Nanobody replacements against the host range and adsorption protein

A tryptophan on a helix is the landmark of this site on the host range and adsorption protein. The site also offers helical leucines, an isoleucine and a serine, along with a glutamate in a loop and further charged residues on strands.

Target sequence: MITLKKAGGIGRSLAILWAWERLEKPDDFDDWTEWANHVDRIMDDSELDERLVLSNGEPIGYIAYDFGECIHRIGTIMNISMMVMKPGHKMTREVWSAIRERAVHESCSWVARGQHLPGGHMKTIYTEV

Starting nanobody (VHH): QVQLQESGGGLVQAGGSLRLSCAASGNSRSLYVMGWYRQAPGKEREFVAAISRGGYALYADSVKGRFTISRDNAKNTVYLQMNSLKPEDTAVYYCASGLGDYWGQGTQVTVSS

Computed backbone of the complex, before any changes:
């Protein structure tokens, strides 16, 4: 069973660790500790809702999101700013279903997430709830 | 390289207490989040608790309020204080890195009714 639980500081710590496992240290930082401190500072200053993705109580992922509006869409948008899965786990239909259920609970009409494209470009994907 | 060595397991009557310890060594990234898992005979391994280097803890619902995870960063040691033990807590308890790539040998906890 997939559930979303308030992450607290532990969830962010897991997300940083999982992201580092999958990706190289970002170029702007000399070591992983410097990057981790930077992420903590950014997220502490944000109003993002941070959730652990749990599978039968085991933490297997993390999402951070807020809510907003945009000029191109009617209704509230859940903007996913960070989404990280534990190594060996993927974004299954069950995980997406839990995210959509959260969006419905918050009266959102859309879920927005970024997708990395070749050449360092990004696009935003909007999924109607 | 991560090395994890558990201690503190044993036999205890229901309602009793035990304190598990995990001496850890490794790089700061591998030890950034440490945790405990357990596995009872014939069952899948389950998450028990985790703690970040900064002291933030997460507990499985089954142990919340009864177990307390803590760590001493100077000694690279993680503790699990287990109170109000139940027969259902009987398992081999494993210390693990937050990635789950490294596990200790495990320590047996047996709770008699």
């Amino acid at each position: 069973m997939i559930t979303l639980k308030k992450a607290g500081g532990i969830g962010r710590s897991l997300a940083i660790l999982w992201a580092w496992e999958r990706l190289e240290k970002p170029d702007d930082f000399d070591d992983w500790t410097e990057w981790a401190n930077h992420v903590d500072r950014i997220m502490d200053d944000s109003e993002l809702d941070e959730r652990l993705v749990l599978s039968n109580g085991e933490p297997i992922g993390y999402i951070a999101y807020d809510f907003g509006e945009c000029i191109h869409r009617i209704g509230t948008i859940m903007n996913i700013s960070m989404m990280v899965m534990k190594p060996g786990h993927k974004m299954t239909r069950e995980v997406w279903s839990a995210i959509r259920e959260r969006a419905v609970h918050e009266s959102c009409s859309w879920v927005a997430r970024g997708q990395h494209l070749p050449g360092g470009h990004m696009k935003t994907i909007y999924t109607e709830v | 390289q991560v090395q994890l060595q558990e201690s503190g397991g044993g036999l205890v009557q229901a309602g009793g207490s035990l304190r598990l310890s995990c001496a850890a060594s490794g790089n700061s990234r591998s030890l950034y989040v440490m945790g405990w898992y357990r596995q009872a005979p014939g069952k899948e391994r389950e998450f028990v608790a985790a703690i970040s280097r900064g002291g933030y803890a997460l507990y499985a619902d089954s142990v919340k309020g009864r177990f307390t995870i803590s760590r001493d960063n100077a000694k690279n040691t993680v503790y699990l204080q287990m109170n109000s033990l139940k027969p259902e807590d009987t398992a081999v308890y494993y210390c693990a890195s937050g990635l789950g790539d490294y596990w200790g040998q495990g320590t047996q906890v047996t709770v008699s009714s």

Nothing here is measured: structures and binding outcomes alike are computed. Residues are numbered sequentially along each chain, without an antibody numbering scheme. Each step makes one or more replacements in the template, meaning the best binder so far.

In the starting design, the binder's CDR1 loop lies against target Ser13, Leu14, Leu17 and Trp20, while CDR2 covers target Gly9, Ile10 and Leu52. The framework takes part too, reaching target Lys5, Glu58 and Pro59.

Step 1. What do R29Y and Y32Q do together in CDR1? Result: The predicted effect is negative, and the template stays. Beforehand, binder Arg29 rests on target Trp20 and binder Tyr32 on target Ser13. The pair removes a positive charge at one position and an aromatic ring at the other. The variant cannot be placed reliably on the target, so its contacts are unknown, and neither replacement can be blamed alone.

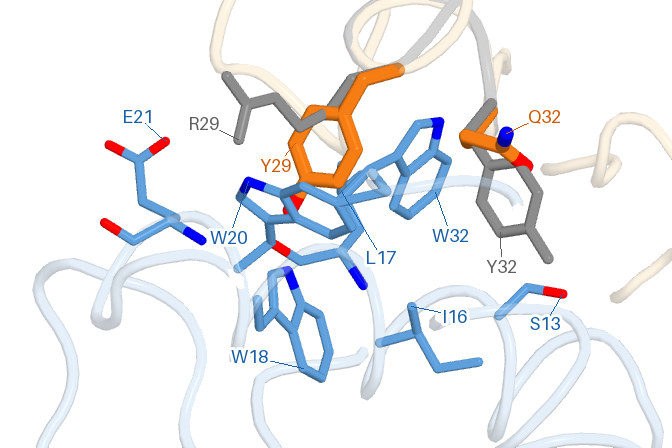
R29Y and Y32Q, with old side chains in gray, new ones in orange and target residues, including Ser13, Trp20 and Glu21, in blue. Throughout, dashed lines are the polar contacts of just the one model drawn; the text counts only contacts that most of the models share.

Step 2. How does V33Y in CDR1 fare? Result: Predicted binding is reduced, so valine stays. Binder Val33 sits against target Ser13, Leu14 and Leu17, a largely nonpolar stretch of helix suited to a compact hydrocarbon side chain. With tyrosine, no dependable binding arrangement emerges. Its long, hydroxyl-tipped ring may be hard to accommodate there.

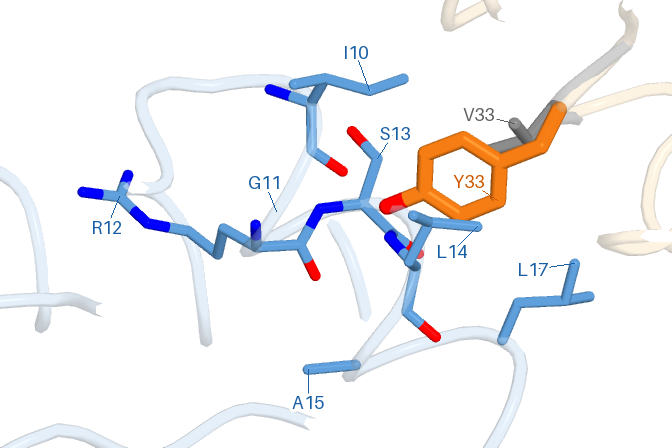
V33Y beside target Ile10, Ser13, Leu14 and Leu17.

Step 3. What follows from Y32T in CDR1 with L58H in CDR2? Result: The pair is predicted to be harmful and is dropped. In the template, binder Tyr32 touches target Ser13, and binder Leu58 makes nonpolar contact with target Ile10 and Leu52. Threonine offers less surface than tyrosine, and histidine is more polar than leucine. Either could matter, but the variant's position is too uncertain to show new contacts.

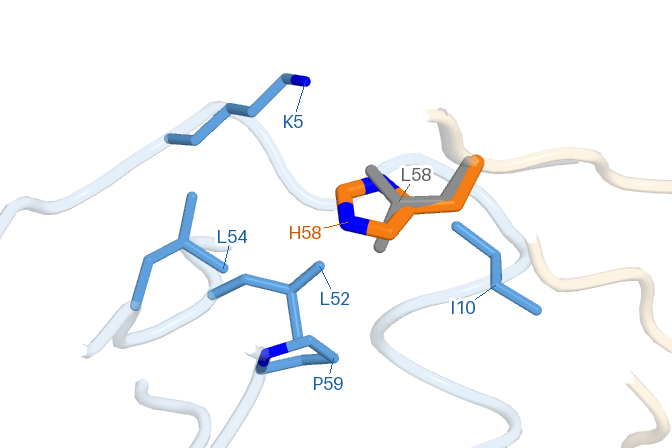
L58H with target Lys5, Ile10, Leu52 and Pro59.

Step 4. What about Y32K alone? Result: Its predicted effect is negative, and tyrosine is retained. A flexible, charged chain replaces the ring that lies on target Ser13, and the complex no longer takes a well-defined shape. Glutamine, threonine and lysine at this position all appear in poorer designs, suggesting that the ring is useful, though only this step isolates it.

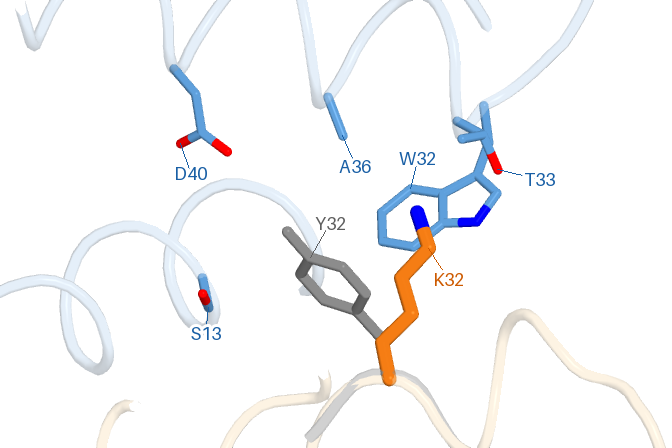
Y32K among target Ser13, Trp32, Thr33 and Ala36.

Step 5. What does M34L in CDR1 change? Result: Predicted binding is greatly improved, and this design becomes the template. Neither methionine nor leucine holds a lasting contact with the target, so the differences appear elsewhere. Binder Arg29 gains contact with target Leu17 and a salt bridge to target Glu21, while framework Tyr37 gains a hydrogen bond to target Glu58. Binder Asp101 is no longer near the like charge of target Glu21, although binder Asp61 loses its salt bridge to target Lys5. Position 34 usually faces a nanobody's core, so leucine may work indirectly by adjusting how CDR1 sits.

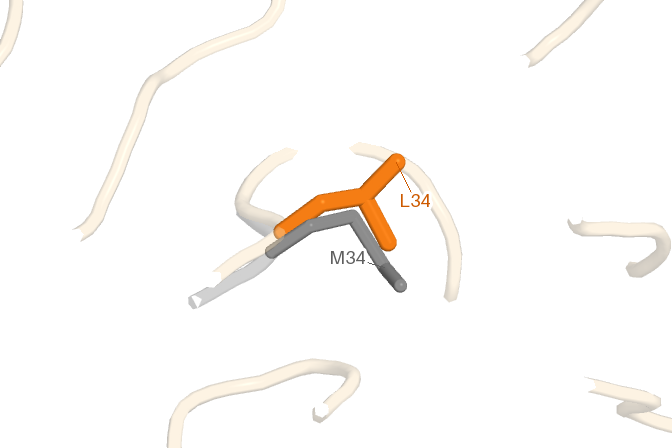
M34L, with no target residue near enough to be drawn.

Step 6. How do R29V in CDR1 and S52A in CDR2 affect the design? Result: They are predicted to be very harmful and are discarded. In the template, binder Arg29 hydrogen-bonds to the backbone of target Leu17, pairs with target Glu21 and leans on target Trp32. Binder Ser52 only grazes target Ile10 and Ser13. The variant has no trustworthy placement. Valine lacks arginine's reach and charge, a plausible cause, but losing the serine hydroxyl may contribute.

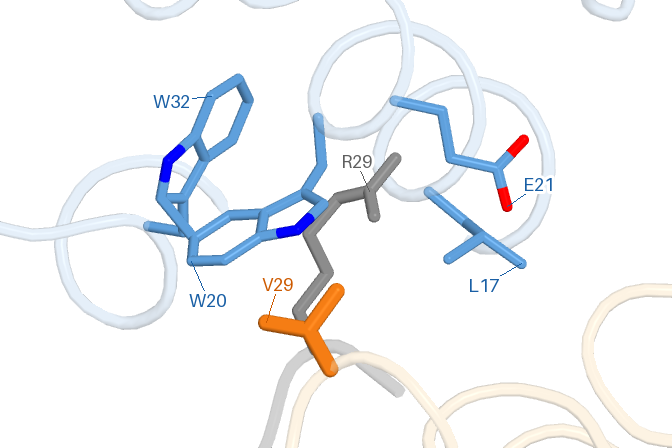
R29V with target Leu17, Trp20, Glu21 and Trp32.

Step 7. What happens with R29L in CDR1 and Y56M in CDR2? Result: The predicted effect is strongly negative, leaving the template as it is. Leucine cannot supply the salt bridge or side-chain hydrogen bond of binder Arg29, and methionine replaces a ring that covers target Gly9 and Ile10. Where the new side chains would lie is unresolved. As in step 6, a shorter, uncharged residue at position 29 is a suspect, but it does not come alone.

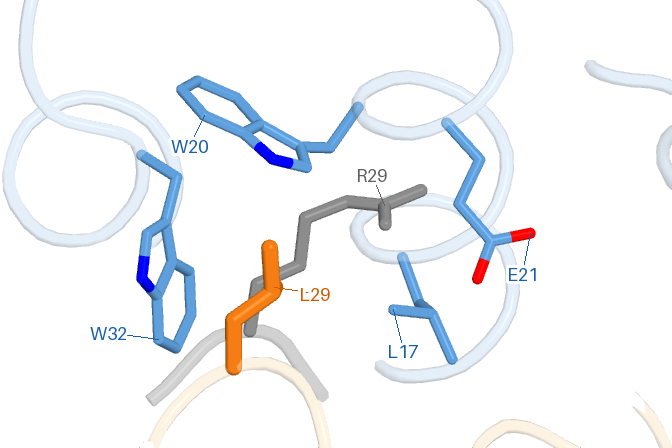
R29L near target Leu17, Trp20, Glu21 and Trp32.

Step 8. What is the effect of V33R? Result: Predicted binding is sharply reduced, and valine remains. The contacts of binder Val33 with target Ser13, Leu14 and Leu17 give way to a complex with no reliable arrangement. Arginine probably suits this spot poorly because it brings a long, charged side chain against leucines that cannot balance the charge.

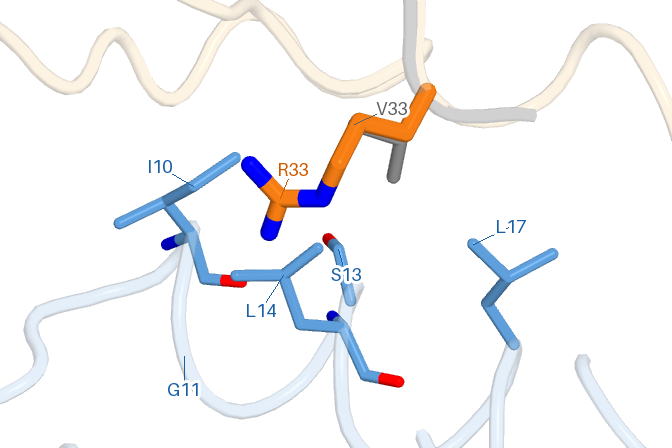
V33R alongside target Ile10, Ser13, Leu14 and Leu17.

Step 9. How does V33F perform together with Y56H? Result: The combination is predicted to be harmful and is not kept. Binder Phe33 retains valine's partners and adds target Ile10, whereas binder His56 keeps target Gly9 but loses Ile10. The nanobody shifts: its Ser28 and Tyr32 now reach target Trp20, and its Arg53 reaches target Thr33. Meanwhile, binder Arg29 and Tyr32 both leave target Trp32, and the salt bridge to target Glu21 breaks. The larger ring at position 33 may displace the loop, although histidine's share cannot be separated.

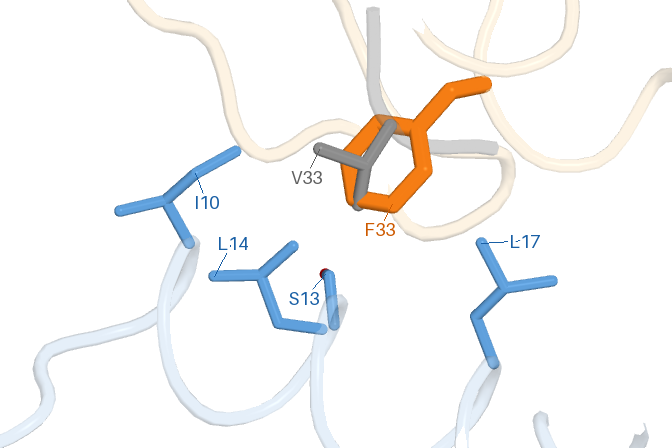
V33F with target Ile10, Ser13, Leu14 and Leu17.

Step 10. What comes of A57G in CDR2 and G98P in CDR3? Result: Predicted binding is much reduced, so both are set aside. Binder Ala57 just brushes target Ile10, as binder Gly98 does target Leu17, and the variant cannot be positioned with any certainty. Such faint contacts do not explain the loss. Backbone shape might, since glycine loosens a chain and proline restricts it.

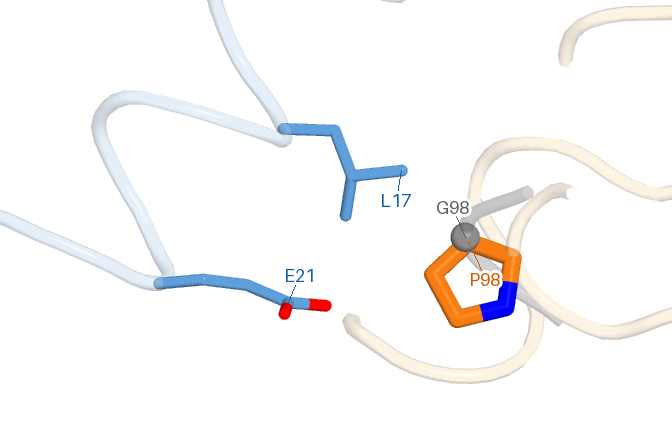
G98P near target Leu17 and Glu21.

Step 11. What does R53W do in CDR2? Result: Predicted binding is essentially unchanged, and the template is retained. Neither arginine nor tryptophan engages the target consistently. Elsewhere, binder Leu58 picks up target Lys5 while binder Tyr32 loses target Ile16. The large ring apparently finds no useful surface to lie on.

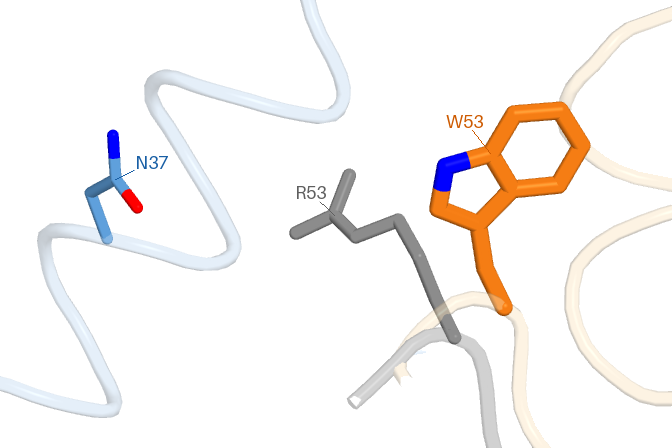
R53W with target Asn37.

Step 12. And R53K at the same position? Result: This replacement is predicted to be helpful and joins M34L in the template. Lysine keeps the positive charge with a smaller end group. Like arginine, it has no persistent partner on the target, and the contacts do not explain the gain.

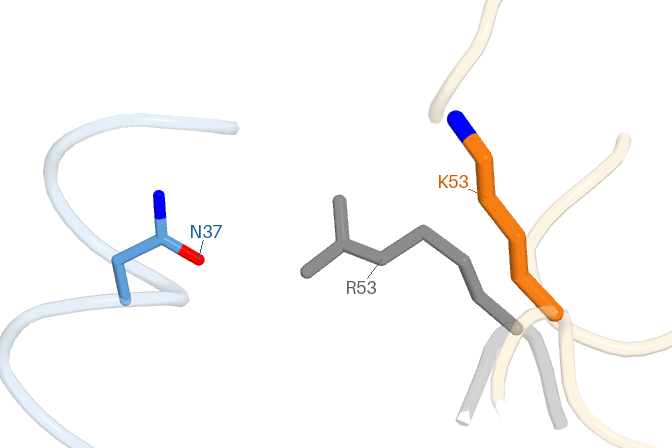
R53K with target Asn37.

Step 13. How does R29F fare on its own? Result: The predicted effect is negative, so arginine stays. Binder Phe29 lies against target Leu17, Trp20, Glu21 and Trp32, and binder Leu99 gains contact with target Glu21. Arginine, however, already touches both tryptophans while also making a salt bridge to target Glu21 and a hydrogen bond to the backbone of target Leu17. In this template, the ring's packing seems not to repay the loss of those polar bonds.

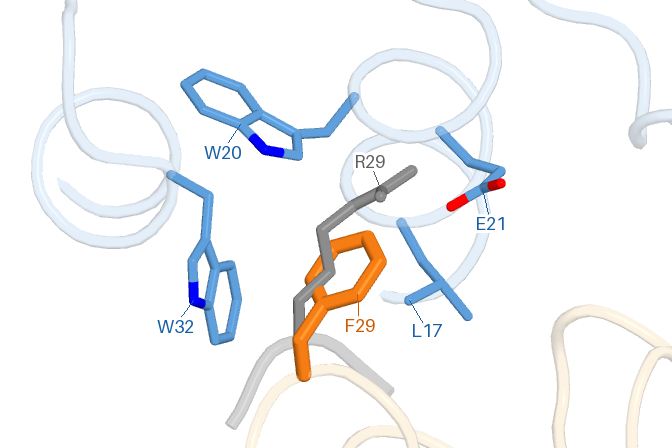
R29F among target Leu17, Trp20, Glu21 and Trp32.

Step 14. What happens when CDR2 takes both S52D and Y56D? Result: Predicted binding is improved, and both enter the template. Where serine only skims the helix, binder Asp52 sits against target Ile10 and Ser13 and hydrogen-bonds to the latter. Binder Asp56 keeps tyrosine's contacts with target Gly9 and Ile10, and binder Val33 now reaches target Ile10 too. A carboxylate is a good acceptor for a serine hydroxyl, so the new bond may contribute, but the gain belongs to the pair.

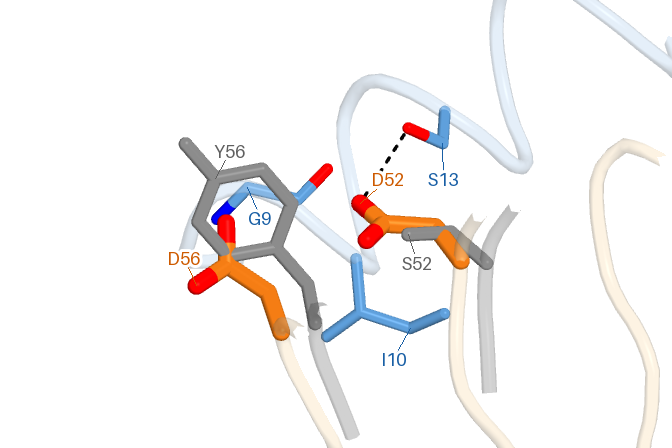
S52D and Y56D beside target Gly9, Ile10 and Ser13.

Step 15. What does R29F do when combined with G55D in CDR2? Result: The pair is predicted to be harmless but brings no clear gain, and the template stands. Binder Phe29 keeps arginine's contacts with target Trp20 and Trp32, adds target Leu17 and gives up the salt bridge to target Glu21. Binder position 55 has no stable contact as either glycine or aspartate. The contrast with step 13 could reflect G55D or the changed template, in which Arg29 has no hydrogen bond to the target backbone to lose.

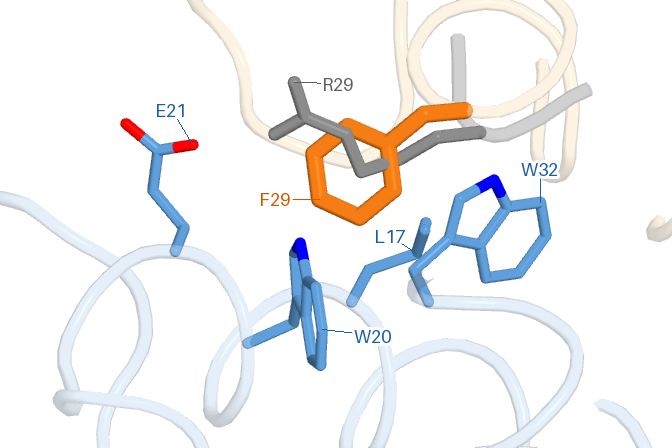
R29F next to target Leu17, Trp20, Glu21 and Trp32.

The best design overall comes from step 14 and carries M34L, S52D, R53K and Y56D. Its predicted binding is greatly improved over the start, and its interface is modelled with confidence.

Final nanobody: QVQLQESGGGLVQAGGSLRLSCAASGNSRSLYVLGWYRQAPGKEREFVAAIDKGGDALYADSVKGRFTISRDNAKNTVYLQMNSLKPEDTAVYYCASGLGDYWGQGTQVTVSS

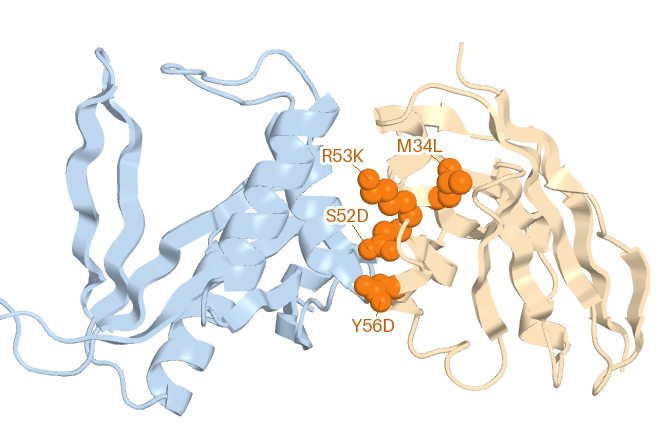
The whole final complex, with the target in pale blue, the binder in pale orange and the side chains that differ from the start as orange spheres.

What does this target want from a binder? In CDR1, the predictions favor arginine at position 29, which lies on target Trp20 and Trp32 while pairing with target Glu21; phenylalanine keeps level only in one combination. They favor tyrosine at 32, against target Ser13, Ile16 and Trp32, and a compact, nonpolar valine at 33, against target Ile10, Leu14 and Leu17.

In CDR2, they favor aspartates at 52 and 56 as a pair, with a hydrogen bond from the first to target Ser13, and they retain nonpolar Leu58 against target Ile10, Leu52 and Pro59. Binder Leu34 and Lys53 are preferred despite having no steady contact, so positions just off the interface deserve attention.

Other contacts come from positions never varied. Framework Tyr37 and Phe47 meet target Glu58, and CDR3 Leu99 touches target Leu14 and Pro59, with a backbone hydrogen bond to target Lys86. Binder Asp61 again pairs with target Lys5, which also has the like charge of binder Lys64 nearby.

The predictions disfavor large or charged side chains at binder position 33 and loss of the ring at 32. On the evidence of paired replacements only, they also argue against short aliphatic residues at 29 and against combining glycine at 57 with proline at 98.